The target was a MarR family transcriptional regulator from Gordonia.

Target sequence: MTRSLPQIIGSTESALGALLDHELAPFPALGRDEWIYLNMSLAGAPLPAIATTLQQSVESVERIRITLRDNGILDAAGALTSAGNDQLTAARESVGAATAQLTADIDASDIETTARTLELVQQRARTQTTAG

Starting minibinder sequence: SDDDDSEALDAFNARMLRELFSEIAAKEALRAELRQRVAEEGDEDAEEELKEVEEELKDLYRQLRHFFYWNASNEENFKIAAEYPKN

Modelled complex:
């Protein structure tokens, strides 16, 4: 009949991850780690913040940057090449379109209520795990 | 109406990102303090609090990754990420 809320949350997270992988698949240089690196780096995030976000060492994030350079996405200075810009733009368009489709025809008030409900559930879960 | 809803959602996302960065910065500062107390004093209460802060940071960074998975196509989010504490 009705799945439990935790089951729905877990299934939704898994489905969204698979969707992201699907949308990035045409861009083999842009896996999840490269996707995060590029978007954060272009926004000016420093290397340690990117490393913490990815839960990787700074050395590992440096290898991501080197791979992007070797694949022609970044130049020697770490700036986006013309080809890299074309691919990132196309990838952003794909992910953006997929994201827009997910909530198409869903009222903004329903989305907001859902977010508030999930935040409350999170708070209650955290409170229980920290109860002494 | 659709334009108004989109702007409201963008503003909500921007607020969420700023709040997330603020929480991360506060928890990282607390983690550093607790690590020092554990190292210098062998403080068992600080050890327990450190475990809780480490778990909270894992969750906060998971939220940050998910935010960037889906909101990276929004240029305003890039500007907010540039405000990320660099200390």
């Amino acid at each position: 009949m009705t799945r439990s809320l935790p089951q729905i949350i877990g299934s939704t997270e898994s489905a969204l991850g698979a969707l992201l992988d699907h949308e990035l698949a045409p861009f083999p240089a842009l896996g999840r780690d490269e996707w995060i690196y590029l978007n954060m780096s272009l926004a000016g995030a420093p290397l340690p913040a990117i490393a913490t976000t990815l839960q990787q060492s700074v050395e590992s994030v440096e290898r991501i940057r080197i791979t992007l350079r070797d694949n022609g996405i970044l130049d020697a200075a770490g700036a986006l090449t013309s080809a890299g810009n074309d691919q990132l733009t196309a990838a952003r368009e794909s992910v953006g379109a997929a994201t827009a489709q997910l909530t198409a025809d869903i009222d903004a008030s329903d989305i907001e209520t859902t977010a508030r409900t999930l935040e409350l559930v999170q708070q209650r879960a955290r409170t229980q795990t920290t109860a002494g | 109406s659709d334009d108004d809803d989109s702007e409201a959602l963008d503003a909500f996302n921007a607020r969420m990102l700023r709040e997330l960065f603020s929480e991360i910065a506060a928890k990282e500062a607390l983690r550093a303090e607790l690590r020092q107390r554990v190292a210098e004093e062998g403080d068992e209460d600080a050890e327990e609090e450190l475990k809780e802060v480490e778990e909270e940071l894992k969750d906060l960074y998971r939220q940050l990754r998910h935010f960037f998975y889906w909101n990276a196509s929004n240029e305003e989010n890039f500007k907010i990420a540039a405000e990320y504490p660099k200390n």

All structures and outcomes here were predicted by computation, and none was measured.

## Mutant 1: positions 69 and 73

The binder received leucine in place of Tyr69, in its second helix, and glycine in place of Ser73, in the following loop. Neither old residue had contacts to go by, since the starting design could not be placed reliably on the target.

The mutant ranked higher and became the reference. Leu69 nestled against the target's Leu20, Arg32 and Ile36, with a hydrogen bond from its backbone to Trp35, while Gly73 only grazed the target. Leucine may suit this largely nonpolar patch and glycine may ease the turn, but their contributions were not separated.

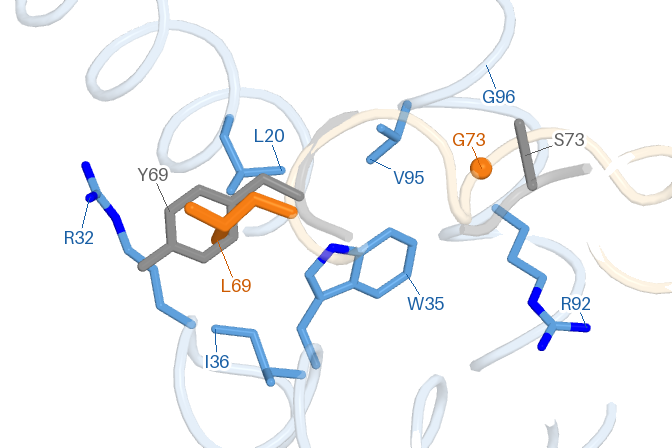
Leu69 and Gly73 near the target's Leu20, Arg32, Trp35, Ile36 and Arg92, with old side chains gray, new ones orange and target residues blue. Dashes in these pictures mark polar contacts in a single prediction; only those that persist from model to model count as bonds in the text.

## Mutant 2: positions 56 and 65

Glutamine went in place of Glu56 and methionine in place of Arg65, both in the binder's second helix. Glu56 had no lasting contact, whereas Arg65 lay against the target's Ile36 and Thr53, near the similarly charged Arg32.

The modelled interaction got weaker. Gln56 stayed free, and Met65 kept only Thr53. The binder's Arg62 gained a salt bridge to target Glu13, but its Phe78 left Ala43. Lost packing may have outweighed any relief of charge repulsion.

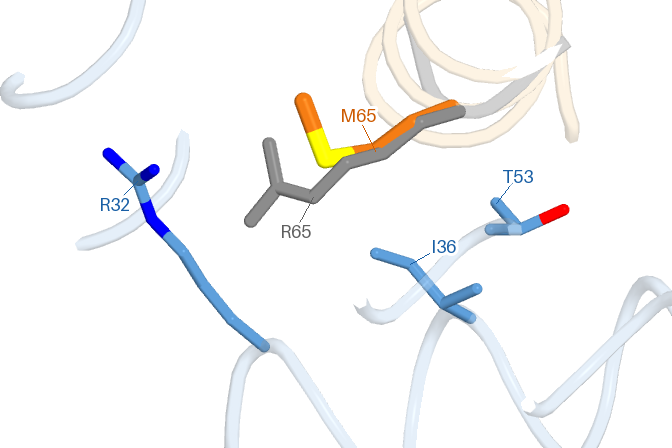
Methionine in place of Arg65, by the target's Arg32, Ile36 and Thr53.

## Mutant 3: position 61

Methionine was tried in place of the binder's Tyr61, a second-helix residue resting on the target's Ala49, Thr52 and Thr53.

This mutant ranked far lower, and its position on the target became uncertain. At this stage the interface may have relied on the broad, rigid ring, which a flexible chain would imitate poorly.

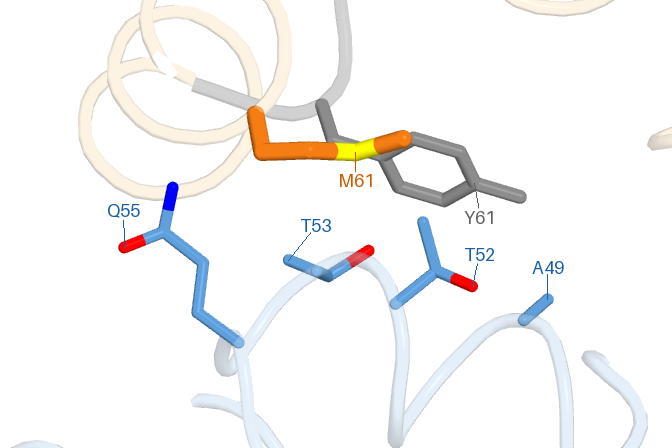
Methionine in place of Tyr61, by the target's Ala49, Thr52 and Thr53.

## Mutant 4: positions 64 and 65

The binder's second helix took isoleucine in place of Leu64 and methionine in place of Arg65. Leu64 had touched the target's Met40, and Arg65 its Ile36 and Thr53.

The pair ranked lower, with no dependable binding mode. Both mutants carrying Met65 had now fallen behind, which cast suspicion on it, though it was never tested alone.

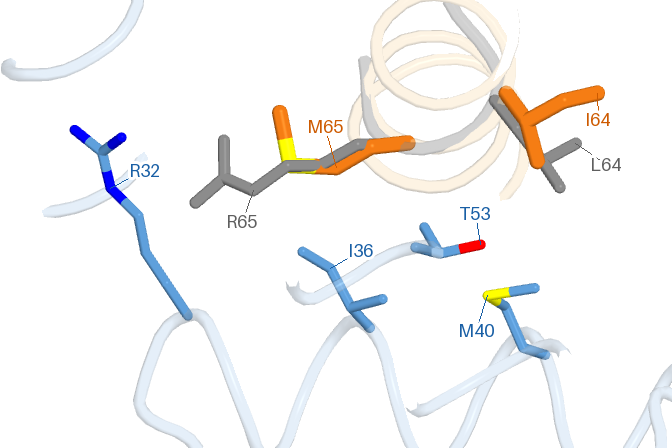
Ile64 and Met65 near the target's Arg32, Ile36, Met40 and Thr53.

## Mutant 5: position 78

In the binder's third helix, isoleucine stood in place of Phe78, whose ring had met the target's Asn39, Ala43 and Arg92.

The ranking hardly moved, and the substitution was not kept. Ile78 held Asn39 and Arg92 but let go of Ala43, which instead formed a backbone-to-backbone hydrogen bond with the binder's Ala82. An aromatic ring seemed dispensable here.

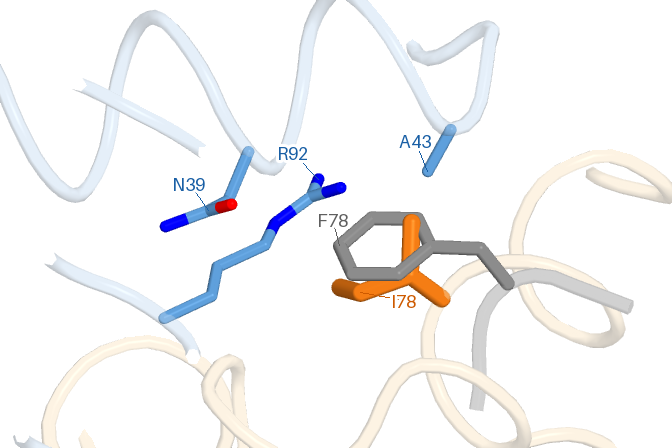
Isoleucine in place of Phe78, by the target's Asn39, Ala43 and Arg92.

## Mutant 6: positions 70 and 78

This binder had proline in place of Trp70 and leucine in place of Phe78. Trp70, late in the second helix, had covered the target's Leu16 and Leu20 and hydrogen-bonded through its backbone to Thr99. Phe78 had touched Asn39, Ala43 and Arg92.

The modelled interaction got much weaker, leaving no trustworthy placement. Since position 78 had tolerated isoleucine, proline was the likelier cause: it removes a large nonpolar surface and tends to distort helices.

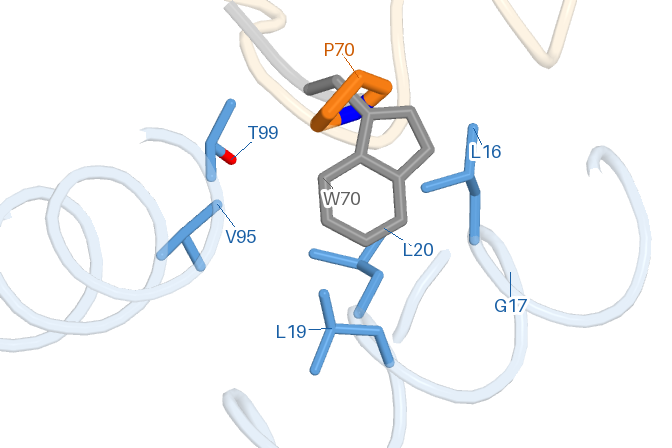
Proline in place of Trp70, by the target's Leu16, Leu20 and Thr99.

## Mutant 7: positions 69 and 83

Valine was put in place of the binder's Leu69, which had fitted against the target's Leu20, Arg32 and Ile36. Tryptophan went in place of Glu83, a third-helix residue with no regular partner.

The mutant ranked lower and could not be docked with confidence. Valine is shorter than leucine and less comfortable in a helix, so it may have left the patch underfilled, although Trp83 could also have contributed.

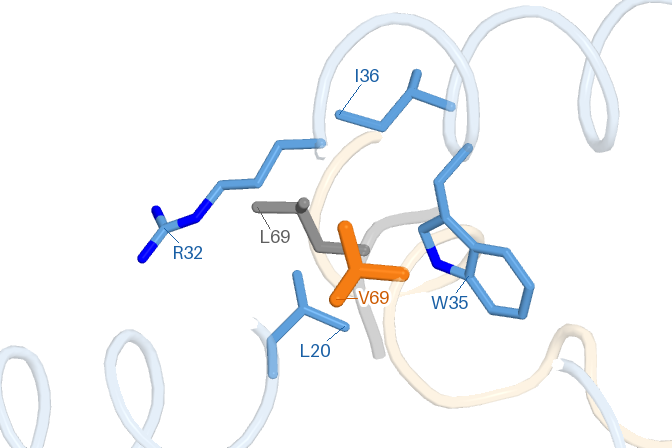
Valine in place of Leu69, by the target's Leu20, Arg32, Trp35 and Ile36.

## Mutant 8: positions 61 and 70

The binder took isoleucine in place of Tyr61 and alanine in place of Trp70. The tyrosine had leaned on the target's Ala49, Thr52 and Thr53, and the tryptophan on Leu16 and Leu20.

A large drop in rank followed, and the prediction no longer settled on a pose. Stripping aromatic bulk from two separate patches probably left too little packing.

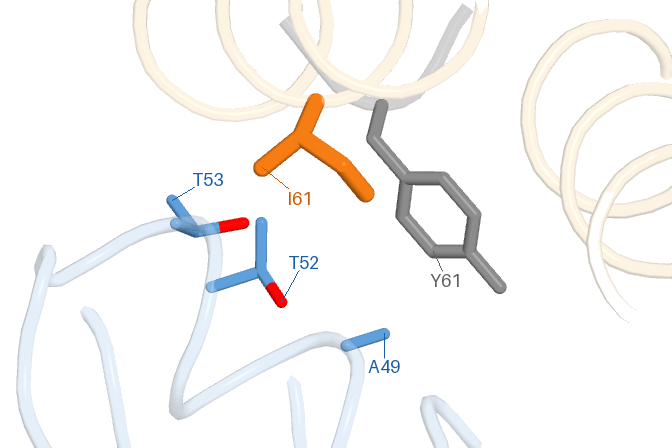
Isoleucine in place of Tyr61, by the target's Ala49, Thr52 and Thr53.

## Mutant 9: positions 61 and 70

Next came glutamine in place of the binder's Tyr61 and leucine in place of Trp70, again replacing the rings over the target's Ala49, Thr52 and Thr53 and over Leu16 and Leu20.

The modelled interaction got far weaker, with no reliable arrangement. Leucine may be a poor stand-in for a flat ring, but losing Tyr61 alone had already been costly and could account for the result.

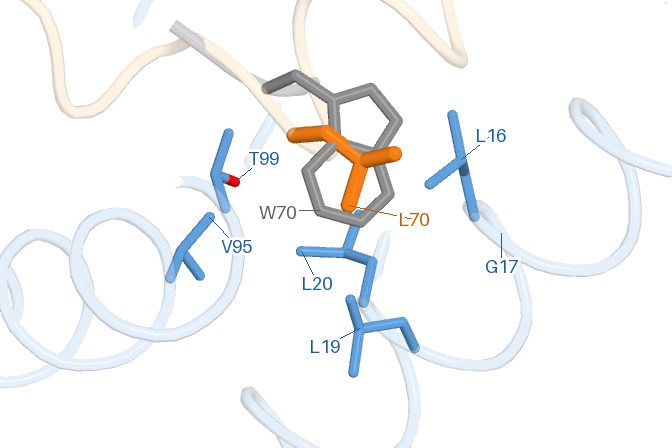
Leucine in place of Trp70, by the target's Leu16, Leu20 and Thr99.

## Mutant 10: positions 72 and 78

Aspartate went in place of the binder's loop residue Ala72, which had touched the target's Asn39. Methionine went in place of Phe78, the neighbour of Asn39, Ala43 and Arg92.

The mutant ranked about level with the reference, which was retained. Asp72 met the target's Gly96, and Met78 kept only Arg92. The binder's Asn71 picked up Asn39, and the backbone hydrogen bond of Phe68 moved from target Trp35 to Asn39. This region apparently could trade contacts at little cost.

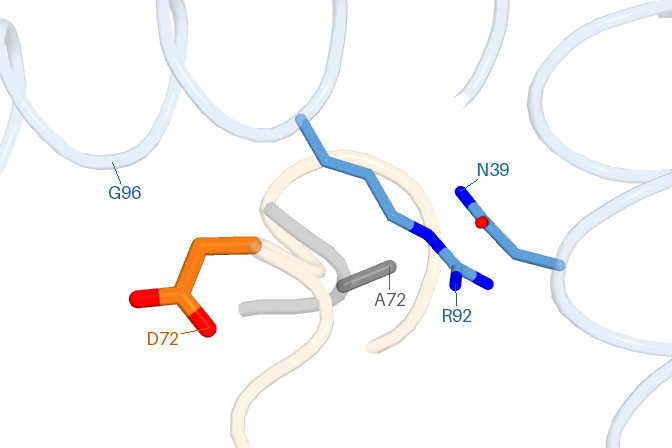
Aspartate in place of Ala72, by the target's Asn39, Arg92 and Gly96.

## Mutant 11: positions 65 and 69

The binder carried leucine in place of Arg65 and phenylalanine in place of Leu69. Both old residues had touched the target's Ile36, with Arg65 also reaching Thr53 and Leu69 reaching Leu20 and Arg32.

It ranked much lower and lacked a credible pose. Added hydrophobicity was evidently not enough. Reshaping two neighbours on the same helix face may have spoiled their fit around Ile36.

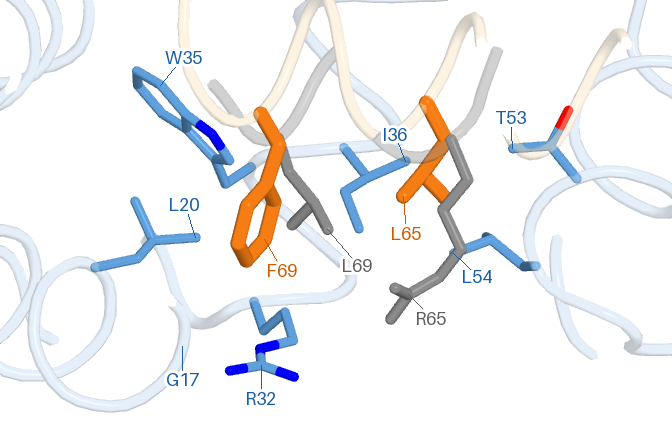
Leu65 and Phe69 near the target's Leu20, Arg32, Ile36 and Thr53.

## Mutant 12: position 85

Phenylalanine was introduced in place of Pro85, at the far end of the binder's third helix. The proline had made no persistent contact with the target.

The modelled interaction got much stronger, and this mutant became the reference. Phe85 spread across the target's Met40, Ala43, Gly44, Ala45 and Pro46, where a helix runs into a loop. The small side chains there probably leave room for a ring to lie close, and removing proline may also have helped the binder's helix.

The pose shifted too. The binder's Tyr84 left target Ala45, Pro46 and Ala49, while Leu9 reached Ile111, Phe68 reached Ile36, and Glu75 formed a salt bridge with Arg92.

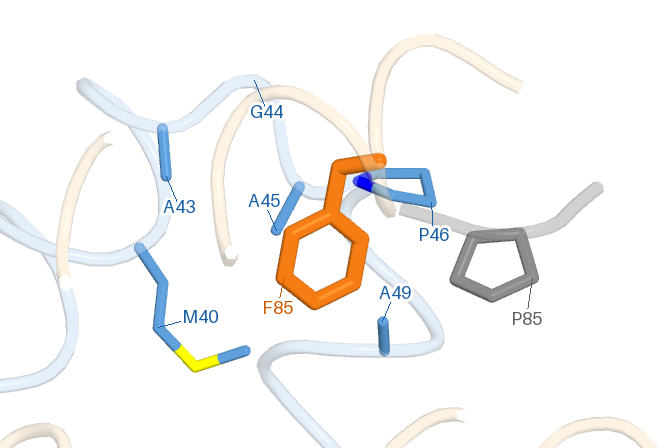
Phenylalanine in place of Pro85, by the target's Met40 and Ala43 to Pro46, with the old binder overlaid on the new pose.

## Mutant 13: positions 5 and 70

Asparagine went in place of Asp5, in the binder's first helix, and tyrosine in place of Trp70. Asp5 had sat near the target's Asp107, another negative charge. Trp70 had covered Leu16 and Leu20, with hydrogen bonds to the Leu16 backbone and, from its own backbone, to Thr99.

The mutant ranked higher and took over as the reference. Asn5 rested against Asp107 and hydrogen-bonded to the target backbone at Ile106 and Ala108. Tyr70 lost the bond to Leu16 but kept the other contacts and added Gly17. The binder's Leu9 also gained target Ala108, and Phe12 gained Ile111. Exchanging a repulsive charge for a hydrogen-bond donor was a plausible benefit, though neither substitution was tested alone.

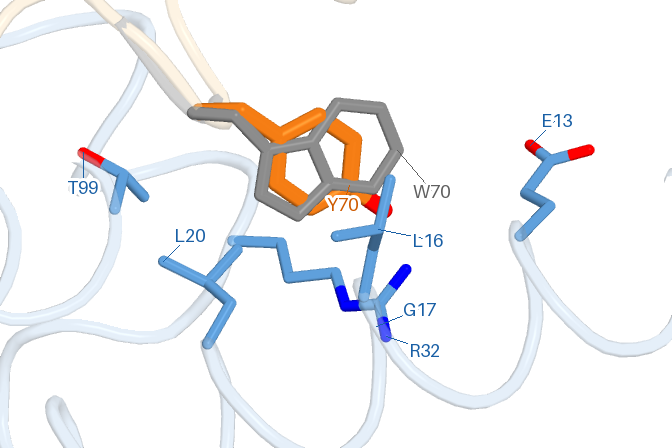
Tyrosine in place of Trp70, by the target's Leu16, Gly17, Leu20 and Thr99.

## Mutant 14: positions 61 and 62

The binder received serine in place of Tyr61 and histidine in place of Arg62. Tyr61 by now touched the target's Thr52 and Thr53, and Arg62 only brushed Gln55.

The modelled interaction was essentially unchanged, so neither was adopted. Ser61 kept Thr52, and His62 remained at the fringe of Gln55. Given the earlier losses at position 61, the contacts gained since may have made the binder less dependent on this ring.

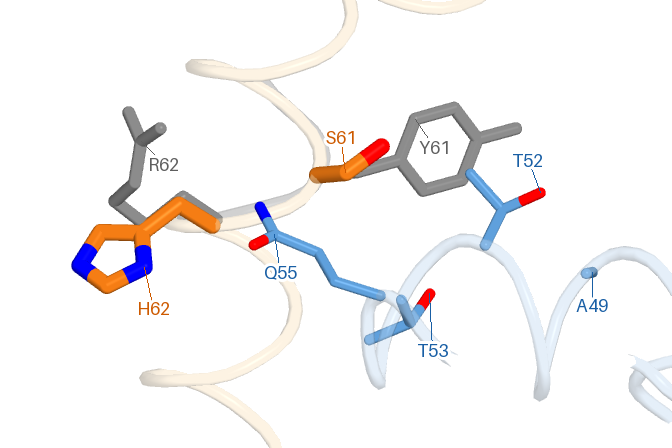
Ser61 and His62 near the target's Thr52, Thr53 and Gln55.

## Mutant 15: position 12

Histidine was tried in place of Phe12, which extended from the binder's first helix to the target's Ile111, Glu112 and Ala115.

The rank held about steady, and the reference kept phenylalanine. His12 touched only Glu112. The lost nonpolar contacts may have mattered little, or a polar ring beside glutamate may have compensated.

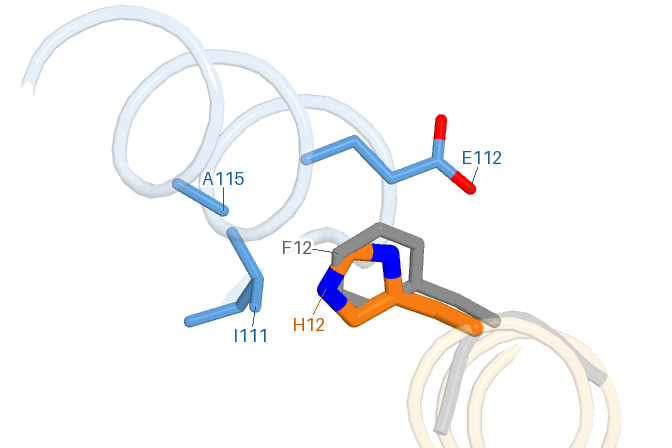
Histidine in place of Phe12, by the target's Ile111, Glu112 and Ala115.

## Mutant 16: positions 68 and 69

The binder's second helix took tyrosine in place of Phe68 and isoleucine in place of Leu69. Phe68 had lain along the target's Ile36, Asn39, Met40 and Ala43, and Leu69 against Leu20, Arg32 and Ile36. Both backbones had hydrogen-bonded to Trp35.

This combination ranked lower. Tyr68 lost Ala43, and Ile69 retained only Leu20, without the bond to Trp35. The binder's Tyr70 slipped off target Gly17 and Leu20 and hydrogen-bonded to the Glu13 backbone, Ala72 moved from Asn39 to Trp35, and Tyr61 regained Ala49. Like valine, isoleucine branches next to the backbone, which may fit this site poorly, but Tyr68 could have shared the blame.

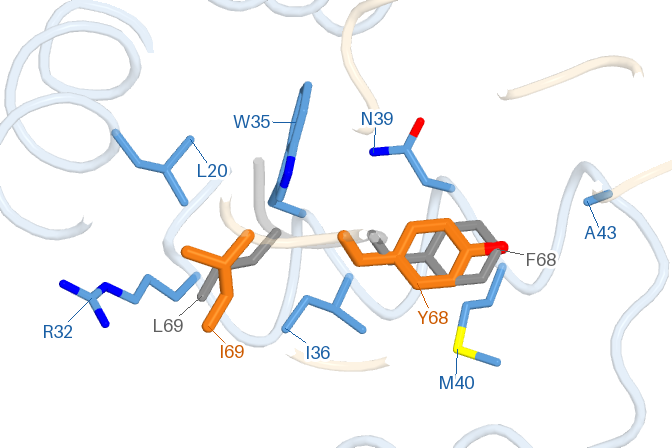
Tyr68 and Ile69 near the target's Leu20, Trp35, Ile36, Met40 and Ala43.

## Mutant 17: positions 69 and 78

Tyrosine returned in place of the binder's Leu69, the partner of target Leu20, Arg32, Trp35 and Ile36. Lysine went in place of Phe78, which had contacted Asn39, Leu42, Ala43 and Arg92.

The modelled interaction got weaker. Tyr69 preserved leucine's contacts, but Lys78 gave up the ring's packing and brought a positive charge near the target's Arg92. The binder's Phe68 also lost Ile36, and Tyr70 lost Gly17. Repulsion was a likely factor, and the bulkier Tyr69 may have nudged its neighbours.

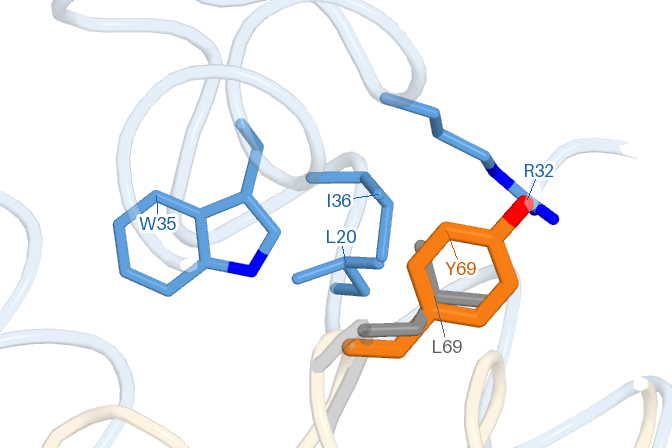
Tyrosine in place of Leu69, by the target's Leu20, Arg32, Trp35 and Ile36.

## Mutant 18: positions 73 and 78

Serine returned in place of the binder's Gly73, which had skimmed the target's Arg92 and Gly96. Glutamine went in place of Phe78, removing the ring from Asn39, Leu42, Ala43 and Arg92.

The mutant ranked much the same and was not carried forward. Ser73 met Arg92 and hydrogen-bonded to its backbone, while Gln78 touched only Ala43. The binder's Arg65 lost target Thr53, and Phe68 lost Ala43 and its bond to Trp35. Serine's new bond may have offset these losses. Tolerance of neutral glutamine also fitted the idea that lysine's charge had been a liability.

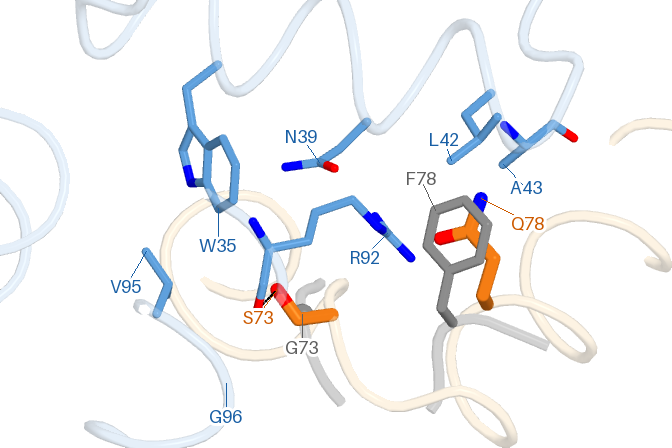
Ser73 and Gln78 near the target's Asn39, Ala43, Arg92 and Gly96.

## Mutant 19: positions 9 and 68

The binder had isoleucine in place of Leu9 and methionine in place of Phe68. Leu9, in the first helix, had touched the target's Thr103, Ala108 and Ile111, and Phe68 its Ile36, Asn39, Met40 and Ala43.

No clear change in rank resulted, and the reference stood. Ile9 lost Ile111 and Met68 lost Ala43, but their other contacts survived, including the backbone bond to Trp35. Similar nonpolar side chains seemed adequate at both sites.

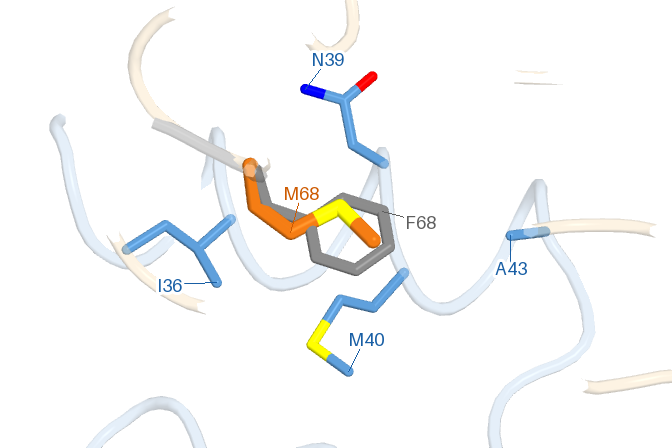
Methionine in place of Phe68, by the target's Ile36, Asn39, Met40 and Ala43.

## The resulting design and the target's preferences

Mutant 13 was the best overall, ranking far higher than the start and having a confidently predicted interface. It carried Asn5, Leu69, Tyr70, Gly73 and Phe85.

Final sequence: SDDDNSEALDAFNARMLRELFSEIAAKEALRAELRQRVAEEGDEDAEEELKEVEEELKDLYRQLRHFFLYNAGNEENFKIAAEYFKN

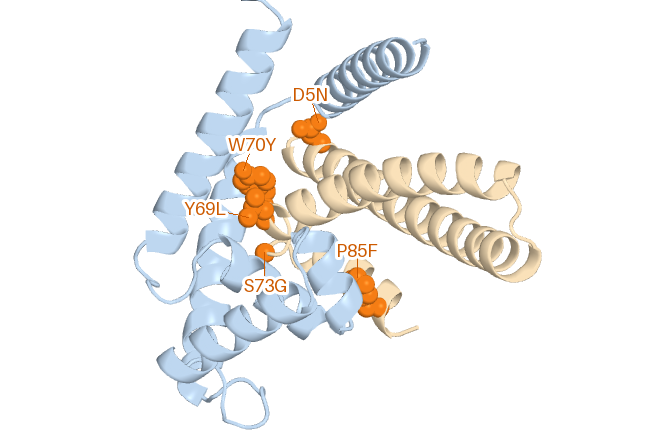
The final complex, with the target pale blue, the binder pale orange and side chains that differ from the start as orange spheres.

The predictions favored a nonpolar core on the binder's second helix. This meant phenylalanine or methionine at 68 along the target's Ile36 and Met40, leucine at 69 between Leu20 and Ile36, and an aromatic ring at 70 over Leu16 and Leu20. The clearest gain from a single substitution came from phenylalanine at binder position 85, against the target's Met40 and Ala43 to Pro46.

Around this core, the favored binder had neutral Asn5 beside target Asp107, nonpolar Leu9 by Ala108, and Arg65 across Ile36 and Thr53. Its Asp59 and Glu75 formed salt bridges with target Arg126 and Arg92, and His66 hydrogen-bonded to Glu13, though these were never varied. Binder positions 12, 73 and 78 were more forgiving, while Tyr61 appeared dispensable only in the later reference.

Judging mostly from paired substitutions, the predictions argued against valine, isoleucine or aromatic rings at binder position 69, non-aromatic residues at 70, and methionine or leucine at 65. They also favored keeping negative charge away from the target's Asp107 and positive charge away from its Arg92.